# Editing a minibinder against a DUF5659 domain-containing protein

The target is a DUF5659 domain-containing protein from Bacteria candidate phyla.

Target sequence: MDKNKNIYATWRTDSLYLSAFLLARGLTLSTIEKLSNKKSLFVFVDSPNRQLWLDQYNFSTEDSSTCLIDPRKLVSAIKSLKEKLYQNDF

Starting minibinder: GVYKFRYDYYFNGEFMSSNIRIEAKSKKEAKKLVKKVLKKAEKKGAKVVAYRVEKGEVKYLPEMQPKMLKKILSN

Co-folded model of the target and the binder:
Amino acid sequence: MDKNKNIYATWRTDSLYLSAFLLARGLTLSTIEKLSNKKSLFVFVDSPNRQLWLDQYNFSTEDSSTCLIDPRKLVSAIKSLKEKLYQNDF
Amino acid sequence: GVYKFRYDYYFNGEFMSSNIRIEAKSKKEAKKLVKKVLKKAEKKGAKVVAYRVEKGEVKYLPEMQPKMLKKILSN
């Protein structure tokens, strides 16, 4: 059978808080890549919604409801990502 | 052929990197698609600091279908 299984897009950021927002919105975290002792990249499965949500995070104003998120979901996502950063030891 | 396209950029001081799979009949065609992606990203405020296009074998990641990629590029 055909080995043309496509690799789909991935998207990376070093931002904990942006990553938490995207995770809380429903973007799938694929892995965390350690680049150095002090730098890690959060690697997501990319999707059409990622650009939309990124724009909402970076461009929303107080007149806009586009960046609304449950703050408890955001805090939970932050804690989860921090835990995963440290669990990479074992 | 299959090409890997990666571009690294800053937006609002935060580092980001996109890694995209391109199917194109030539490197020339792949570069045309790359130009469109970079142009759209810069129009949205991204400061692109590096990019690379390589012909390449890819590992499996069950993610985005090629037609979804075309949709993103046409948006």

Every structure here is computed, and each edit's effect is inferred from the predicted interface rather than measured.

## p.Phe11Asp/p.Glu63Asp

Problem: What happens with aspartates in the binder's first strand and a later loop?

Solution: Predicted affinity is lower than for the start, which remains the running best. Binder Phe11 lies against target Asn58, while Glu63 has no consistent partner. The variant cannot be placed reliably, perhaps because a small, charged aspartate covers that helical surface poorly.

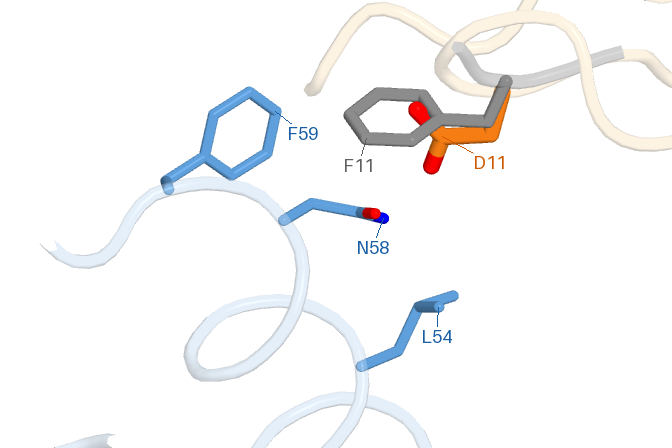
The p.Phe11Asp edit with target Leu54, Asn58 and Phe59; close-ups show old side chains gray, new ones orange and target residues blue. Each close-up shows one of several predicted models, with close polar atoms joined by dashes; the discussion ignores those that don't recur across predictions.

## p.Phe11Leu/p.Ser18Pro/p.Glu63Val/p.Pro66Ile

Problem: How does the binder fare with these four nonpolar replacements?

Solution: It is predicted to bind far worse, with no dependable placement. Binder Ser18 only grazes target Thr10, Trp11 and Arg50, but its neighbours in the second strand pair with the target's backbone. Proline could distort that pairing, although this step cannot single it out.

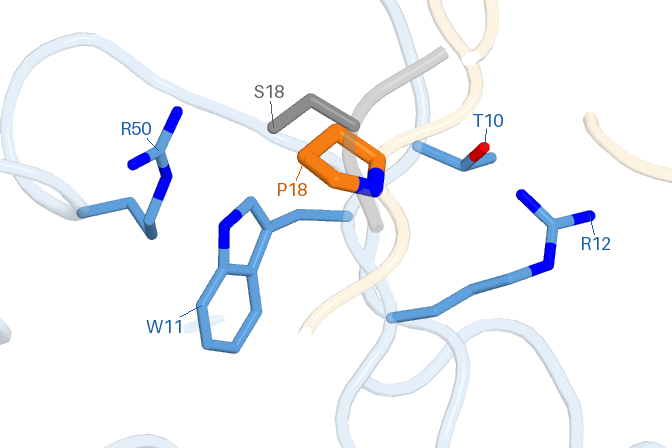
The p.Ser18Pro edit with target Thr10, Trp11, Arg12 and Arg50.

## p.Phe15Lys/p.Glu63Phe

Problem: What if the second strand loses a phenylalanine and the loop gains one?

Solution: Predicted binding is much weaker. Binder Phe15 forms backbone hydrogen bonds with target Thr13 and Asp14 and rests against Asp14 and Leu41. Lysine probably suits the leucine less well than a ring does, though the variant's position is too uncertain to tell.

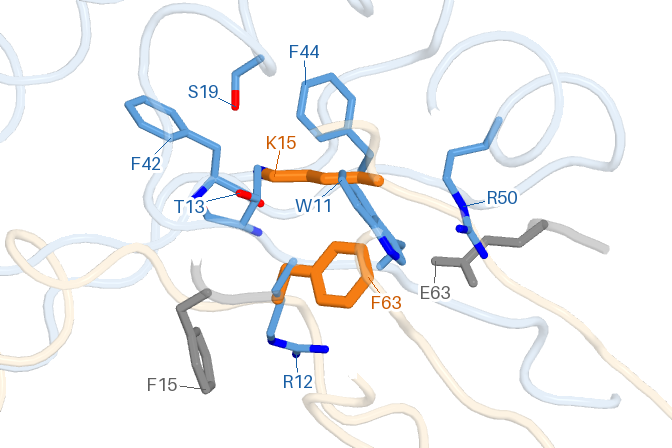
The p.Phe15Lys/p.Glu63Phe edits, overlaid on the earlier pose, with target Trp11, Arg12, Thr13, Phe42, Phe44 and Arg50.

## p.Ser17Pro/p.Asn19Arg/p.Glu63Gln/p.Met64Leu

Problem: What follows from two edits in the second strand and two in the loop?

Solution: The variant ranks far worse and docks uncertainly. Binder Ser17 and Asn19 pair backbone to backbone with target Arg12 and Thr10, while Met64 touches target Asp46 and Ser47. Proline lacks the amide hydrogen used in strand pairing, making it the likeliest cause.

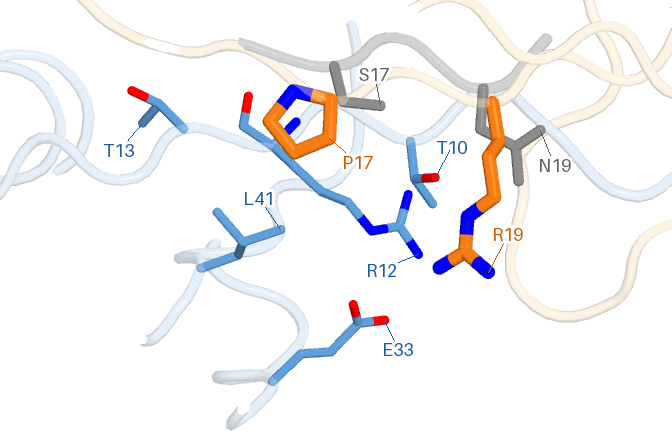
The p.Ser17Pro/p.Asn19Arg edits, overlaid on the earlier pose, with target Thr10, Arg12, Thr13, Glu33 and Leu41.

## p.Val58Ile/p.Glu63Asn

Problem: How do two modest loop edits compare with the running best?

Solution: They are predicted to diminish binding, and no clear binding mode emerges. Binder Val58 sits against target Ile7, which should also suit isoleucine, and Glu63 has no lasting contact to lose. The contacts do not explain this result.

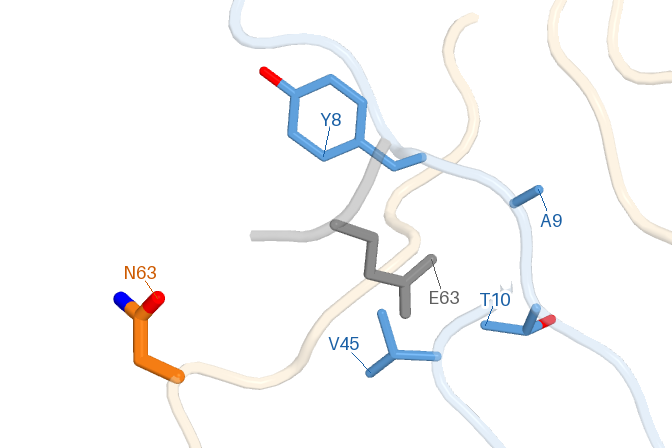
The p.Glu63Asn edit, overlaid on the earlier pose, with target Tyr8, Ala9, Thr10 and Val45.

## p.Phe11Gly/p.Phe15Arg

Problem: What happens when both strands exchange a phenylalanine?

Solution: Predicted affinity is far lower, and the binder's placement becomes doubtful. Glycine leaves no side chain to meet target Asn58, and arginine brings charge where a ring met target Leu41. Either change could contribute.

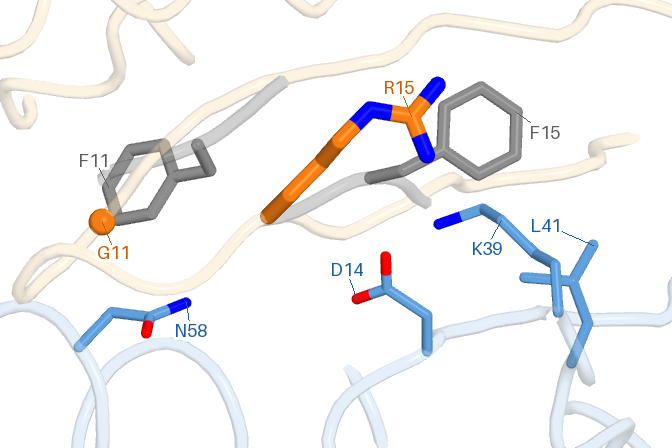
The p.Phe11Gly/p.Phe15Arg edits with target Asp14, Lys39, Leu41 and Asn58.

## p.Tyr9Phe/p.Met16Phe/p.Glu63Ser/p.Gln65Glu

Problem: What is the effect of a new phenylalanine in each strand, plus two polar swaps?

Solution: The design ranks much worse, without a trustworthy arrangement. Binder Tyr9 hydrogen-bonds to target Trp11, and phenylalanine lacks its hydroxyl. Binder Met16 nestles against target Trp11 and Leu54, where a rigid ring may fit less well than a flexible chain.

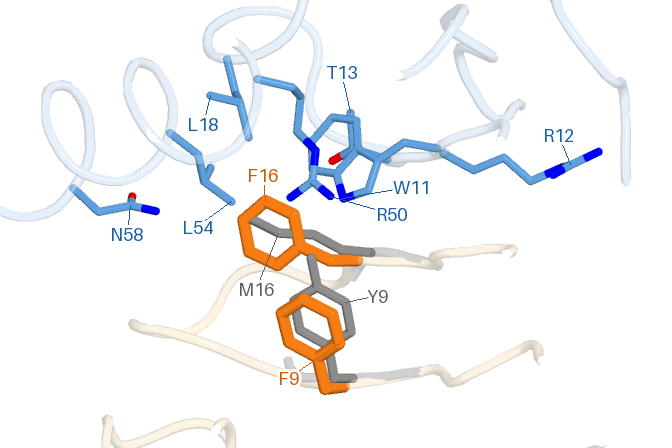
The p.Tyr9Phe/p.Met16Phe edits, overlaid on the earlier pose, with target Trp11, Leu18, Arg50, Leu54 and Asn58.

## p.Val58Ser/p.Glu63Gly

Problem: What do smaller residues do in the loop?

Solution: Predicted binding is weaker, and the complex is poorly defined. Serine offers target Ile7 less nonpolar surface than valine, but the larger isoleucine also lost. Every variant so far that replaces binder Glu63 has ranked worse, so its role cannot be dismissed.

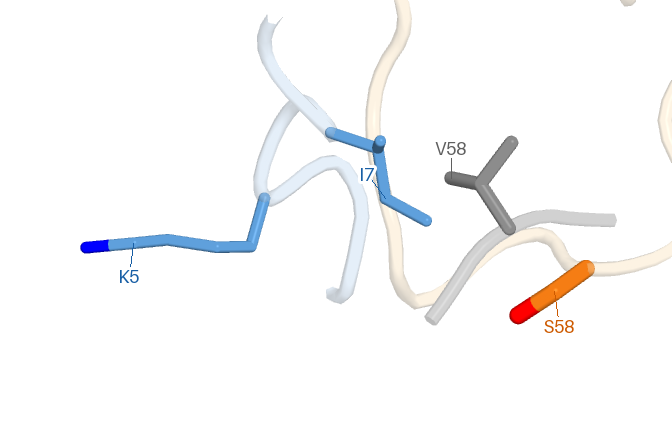
The p.Val58Ser edit, overlaid on the earlier pose, with target Lys5 and Ile7.

## p.Ser18Tyr/p.Arg21Ser

Problem: What if one second-strand side chain grows and another shrinks?

Solution: The binder is predicted to bind worse, so the start remains the running best. Tyrosine may crowd the space binder Ser18 occupies near target Trp11, while serine may not reach target Ile7 as Arg21 does. The variant is placed too uncertainly to confirm either idea.

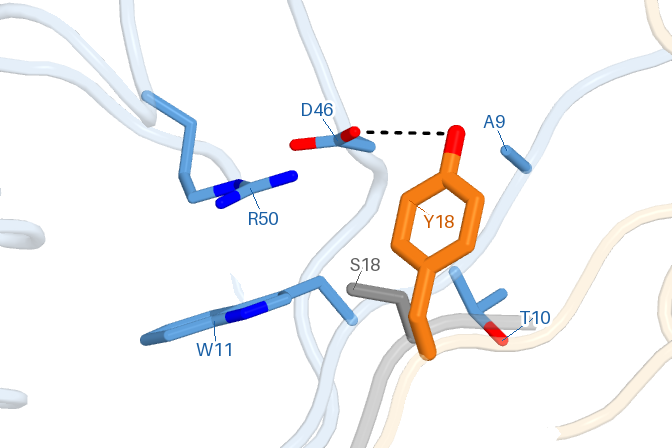
The p.Ser18Tyr edit with target Ala9, Thr10, Trp11, Asp46 and Arg50.

## p.Lys4Arg/p.Lys71Phe

Problem: What comes of replacing lysines in the first strand and second helix?

Solution: Predicted affinity is higher, and both edits enter the running best. Neither lysine held a regular contact. Binder Arg4 now reaches target Ile7, and Phe71 lies against target Pro48, Gln51 and Leu52, a largely nonpolar helical patch that plausibly suits a ring. Binder Lys44 also gains target Phe59, while Ser17 stops resting against target Arg12. Neither edit can be credited alone.

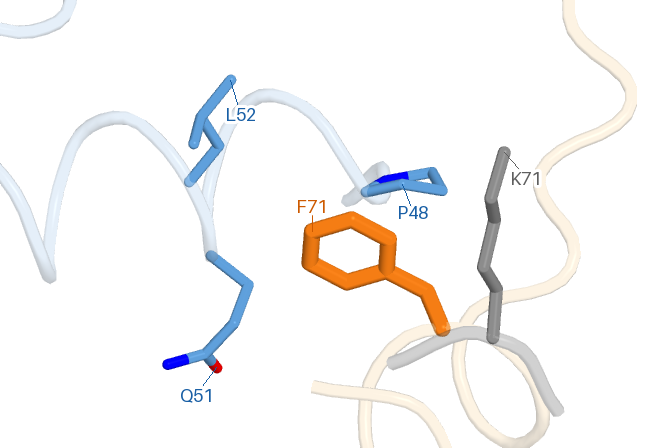
The p.Lys71Phe edit, with the old binder overlaid on the new pose, beside target Pro48, Gln51 and Leu52.

## p.Lys44Leu/p.Lys59Val

Problem: What happens when lysines in the first helix and the loop become hydrophobic?

Solution: The variant ranks worse and is dropped. Binder Lys44 forms a salt bridge with target Asp55, which leucine cannot, and Leu44 only brushes target Phe59. In the running best, binder Lys59 touches target Asn6 and Tyr8 and pairs with the backbone of Ile7 and Ala9. Val59 keeps none of this, so both losses probably count.

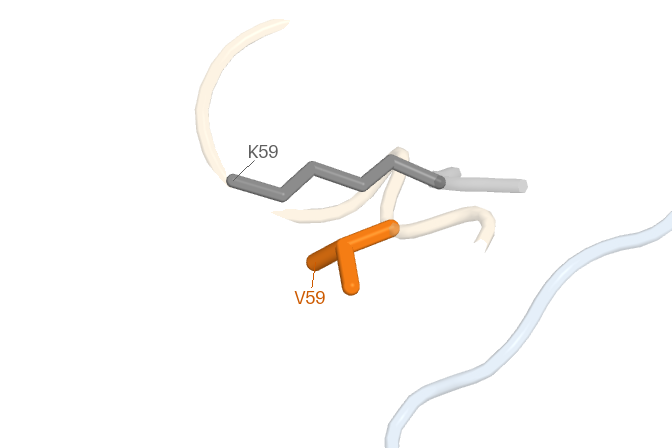
The p.Lys59Val edit, with the old binder overlaid on the new pose and no target residue near enough to draw.

## p.Met16Arg/p.Ser17Asn/p.Ser18Asn/p.Phe71Thr

Problem: How do four polar replacements fare?

Solution: They are predicted to diminish binding greatly, leaving no credible placement. Arginine puts charge where binder Met16 meets target Trp11, Leu18 and Leu54, and threonine removes the ring beside target Pro48. Binder Ser17's backbone pairing and Ser18's hydrogen bond to target Trp11 may also suffer.

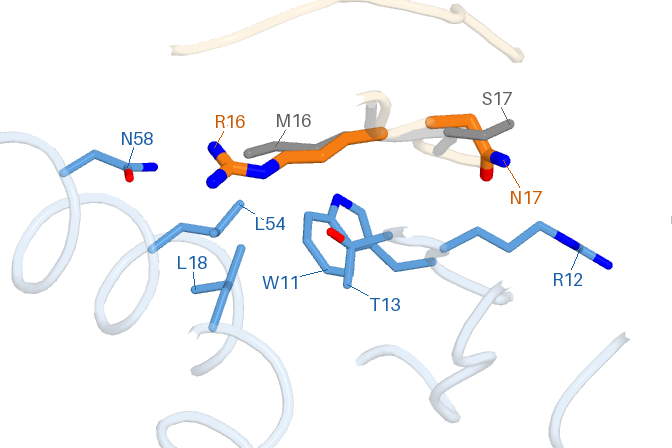
The p.Met16Arg/p.Ser17Asn edits with target Trp11, Arg12, Thr13, Leu18, Leu54 and Asn58.

## p.Phe11Met/p.Glu14Lys/p.Ile20Leu/p.Pro62Ser

Problem: What results from three strand edits and a loop serine?

Solution: Predicted binding is much stronger, and all four edits join the running best. Binder Met11 keeps Phe11's contact with target Asn58, though not Phe59. Lys14 trades Glu14's hydrogen bond to target Ser15 for a reach that spans Ser15 and Leu18, and its positive charge may suit nearby target Asp14. Leu20 has no persistent partner, and Ser62 skims target Val45.

Elsewhere, binder Asn12 gains a hydrogen bond to target Asn58, and Ser17 and Val58 settle against target Arg12 and Ile7 again, while Ser18 loses its bond to target Trp11. The credit belongs to the set.

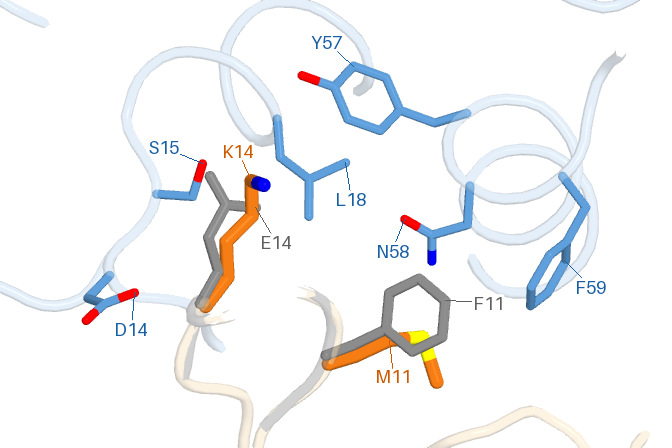
The p.Phe11Met/p.Glu14Lys edits with target Asp14, Ser15, Leu18, Tyr57, Asn58 and Phe59.

## p.Met16Glu/p.Asn19Ser/p.Lys31Glu/p.Pro66Glu

Problem: What do three glutamates and a serine do?

Solution: Predicted affinity is much lower, with docking unresolved. Burying a carboxylate against target Trp11 and Leu54, in place of binder Met16, is probably costly. Serine could in principle keep Asn19's backbone pairing with target Thr10, and binder Lys31 and Pro66 have no regular partners.

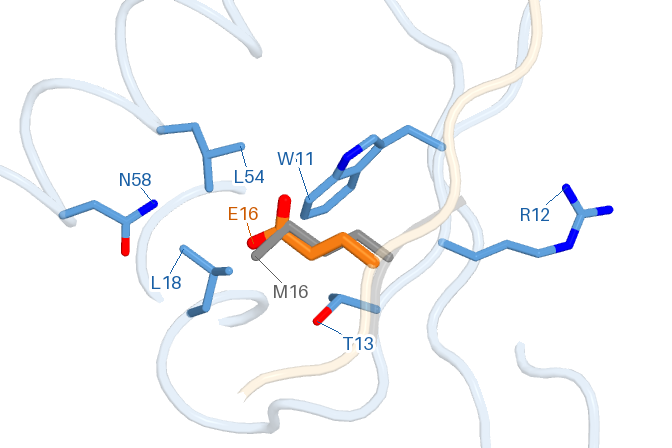
The p.Met16Glu edit with target Trp11, Arg12, Thr13, Leu18, Leu54 and Asn58.

## p.Lys14Leu/p.Lys59Met

Problem: What if uncharged chains replace lysines in the second strand and the loop?

Solution: The design is predicted to bind far worse. Binder Leu14 still touches target Ser15 and Leu18, but Met59 loses Lys59's hydrogen bond to target Asn6, its contact with Tyr8 and its backbone pairing with Ile7 and Ala9. Binder Val58 also leaves target Tyr8 and Ala9, despite gains elsewhere. The echo of Val59 points toward the loop, although position 14 loses its charge too.

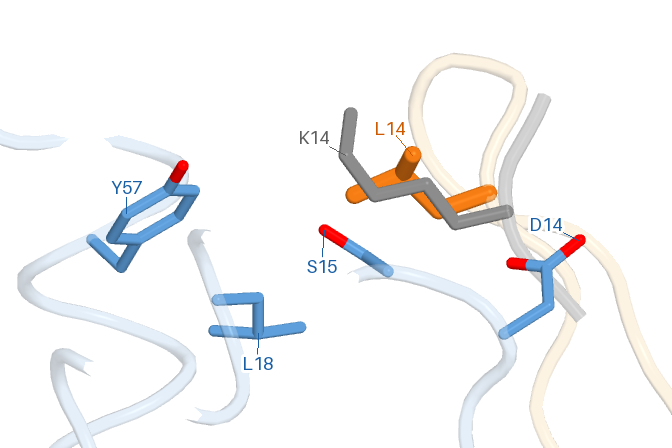
The p.Lys14Leu edit with target Asp14, Ser15, Leu18 and Tyr57.

## p.Tyr9Phe/p.Lys14Glu/p.Met16Asn/p.Phe71Lys

Problem: How do two reversions combine with edits in both strands?

Solution: They rank far worse, and the complex is left uncertain. The reversions remove the side chains that reached target Leu18 and Pro48. Binder Phe9 lacks the hydroxyl for target Trp11, and short, polar Asn16 probably covers Trp11 and Leu54 poorly.

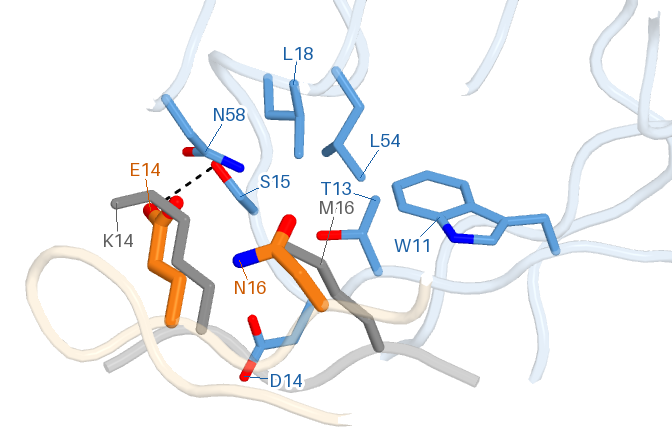
The p.Lys14Glu/p.Met16Asn edits with target Trp11, Asp14, Ser15, Leu18, Leu54 and Asn58.

## p.Met11Lys/p.Asn19Ser/p.Glu57Phe/p.Phe71Lys

Problem: What follows from two lysines, a serine and a loop phenylalanine?

Solution: Predicted binding is far weaker, with no convincing placement. Charges replace binder Met11 beside target Asn58 and Phe71 beside target Pro48 and Gln51, which may weaken both contacts. Binder Glu57 only grazes target Ile7, while Ser19 appears in a second losing combination.

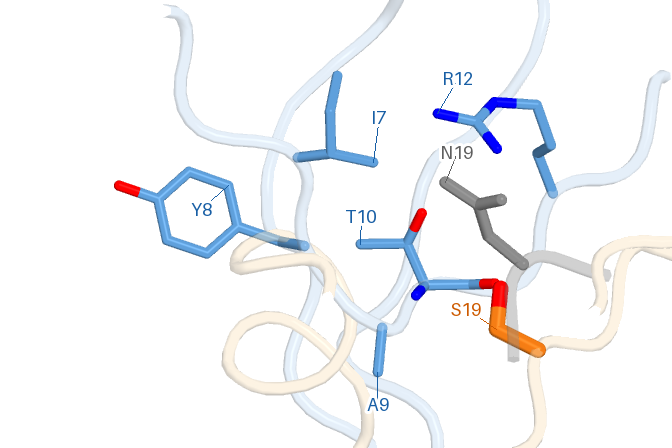
The p.Asn19Ser edit, overlaid on the earlier pose, with target Ile7, Tyr8, Ala9, Thr10 and Arg12.

## p.Lys44His/p.Gln65His

Problem: What does a histidine in each helix do?

Solution: The pair is predicted to diminish binding sharply. The binder shifts, and His44 touches target Gln51 and hydrogen-bonds to Asp55 without Lys44's salt bridge or Phe59 contact. Binder Gln65 links the backbones of target Ala9 and Asp46, whereas His65 turns to Tyr8 and Ala9. Binder Val58 and Lys59 also lose contacts, so the shorter, stiffer histidines may unsettle the loop.

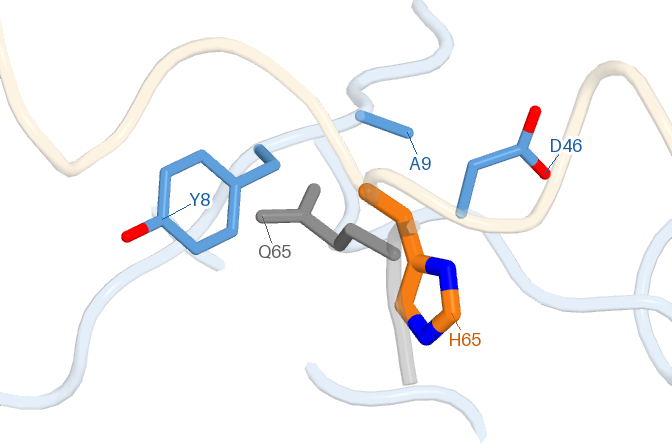
The p.Gln65His edit, with the old binder overlaid on the new pose, beside target Tyr8, Ala9 and Asp46.

## The overall best

The best design carries p.Lys4Arg/p.Phe11Met/p.Glu14Lys/p.Ile20Leu/p.Pro62Ser/p.Lys71Phe. It ranks far better than the start, with a confidently predicted interface.

Final sequence: GVYRFRYDYYMNGKFMSSNLRIEAKSKKEAKKLVKKVLKKAEKKGAKVVAYRVEKGEVKYLSEMQPKMLKFILSN

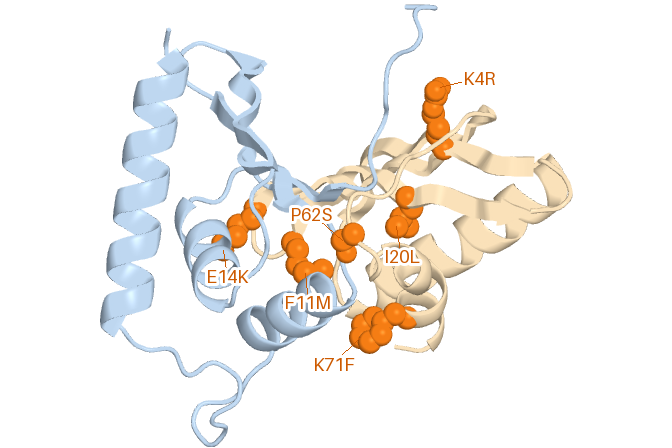
The final complex, with the target pale blue, the binder pale orange and side chains that differ from the start as orange spheres.

## What this target wants

The predictions favor a binder strand whose positions 15, 17 and 19 pair with the backbone of target Asp14, Arg12 and Thr10. Around it, they favor an aromatic Phe15 against target Leu41, a flexible, nonpolar Met16 against Trp11 and Leu54, and Tyr9's hydroxyl for Trp11. Met11 beside target Asn58 and a long, positive Lys14 beside Ser15 and Leu18 belong to the best combination.

Further out, they favor binder Lys44 for its salt bridge to target Asp55, and Arg4, Val58 and Lys59 along target Asn6 to Ala9. In the second helix, polar Gln65 bonds to the target's backbone, while nonpolar Met68 and Phe71 cover target Pro48.

The predictions disfavor proline in the pairing strand, charged, polar or aromatic replacements for Met16, and loss of Phe15, Lys44, Lys59 or Phe71. Because every edit comes with others, these preferences are inferences from combinations.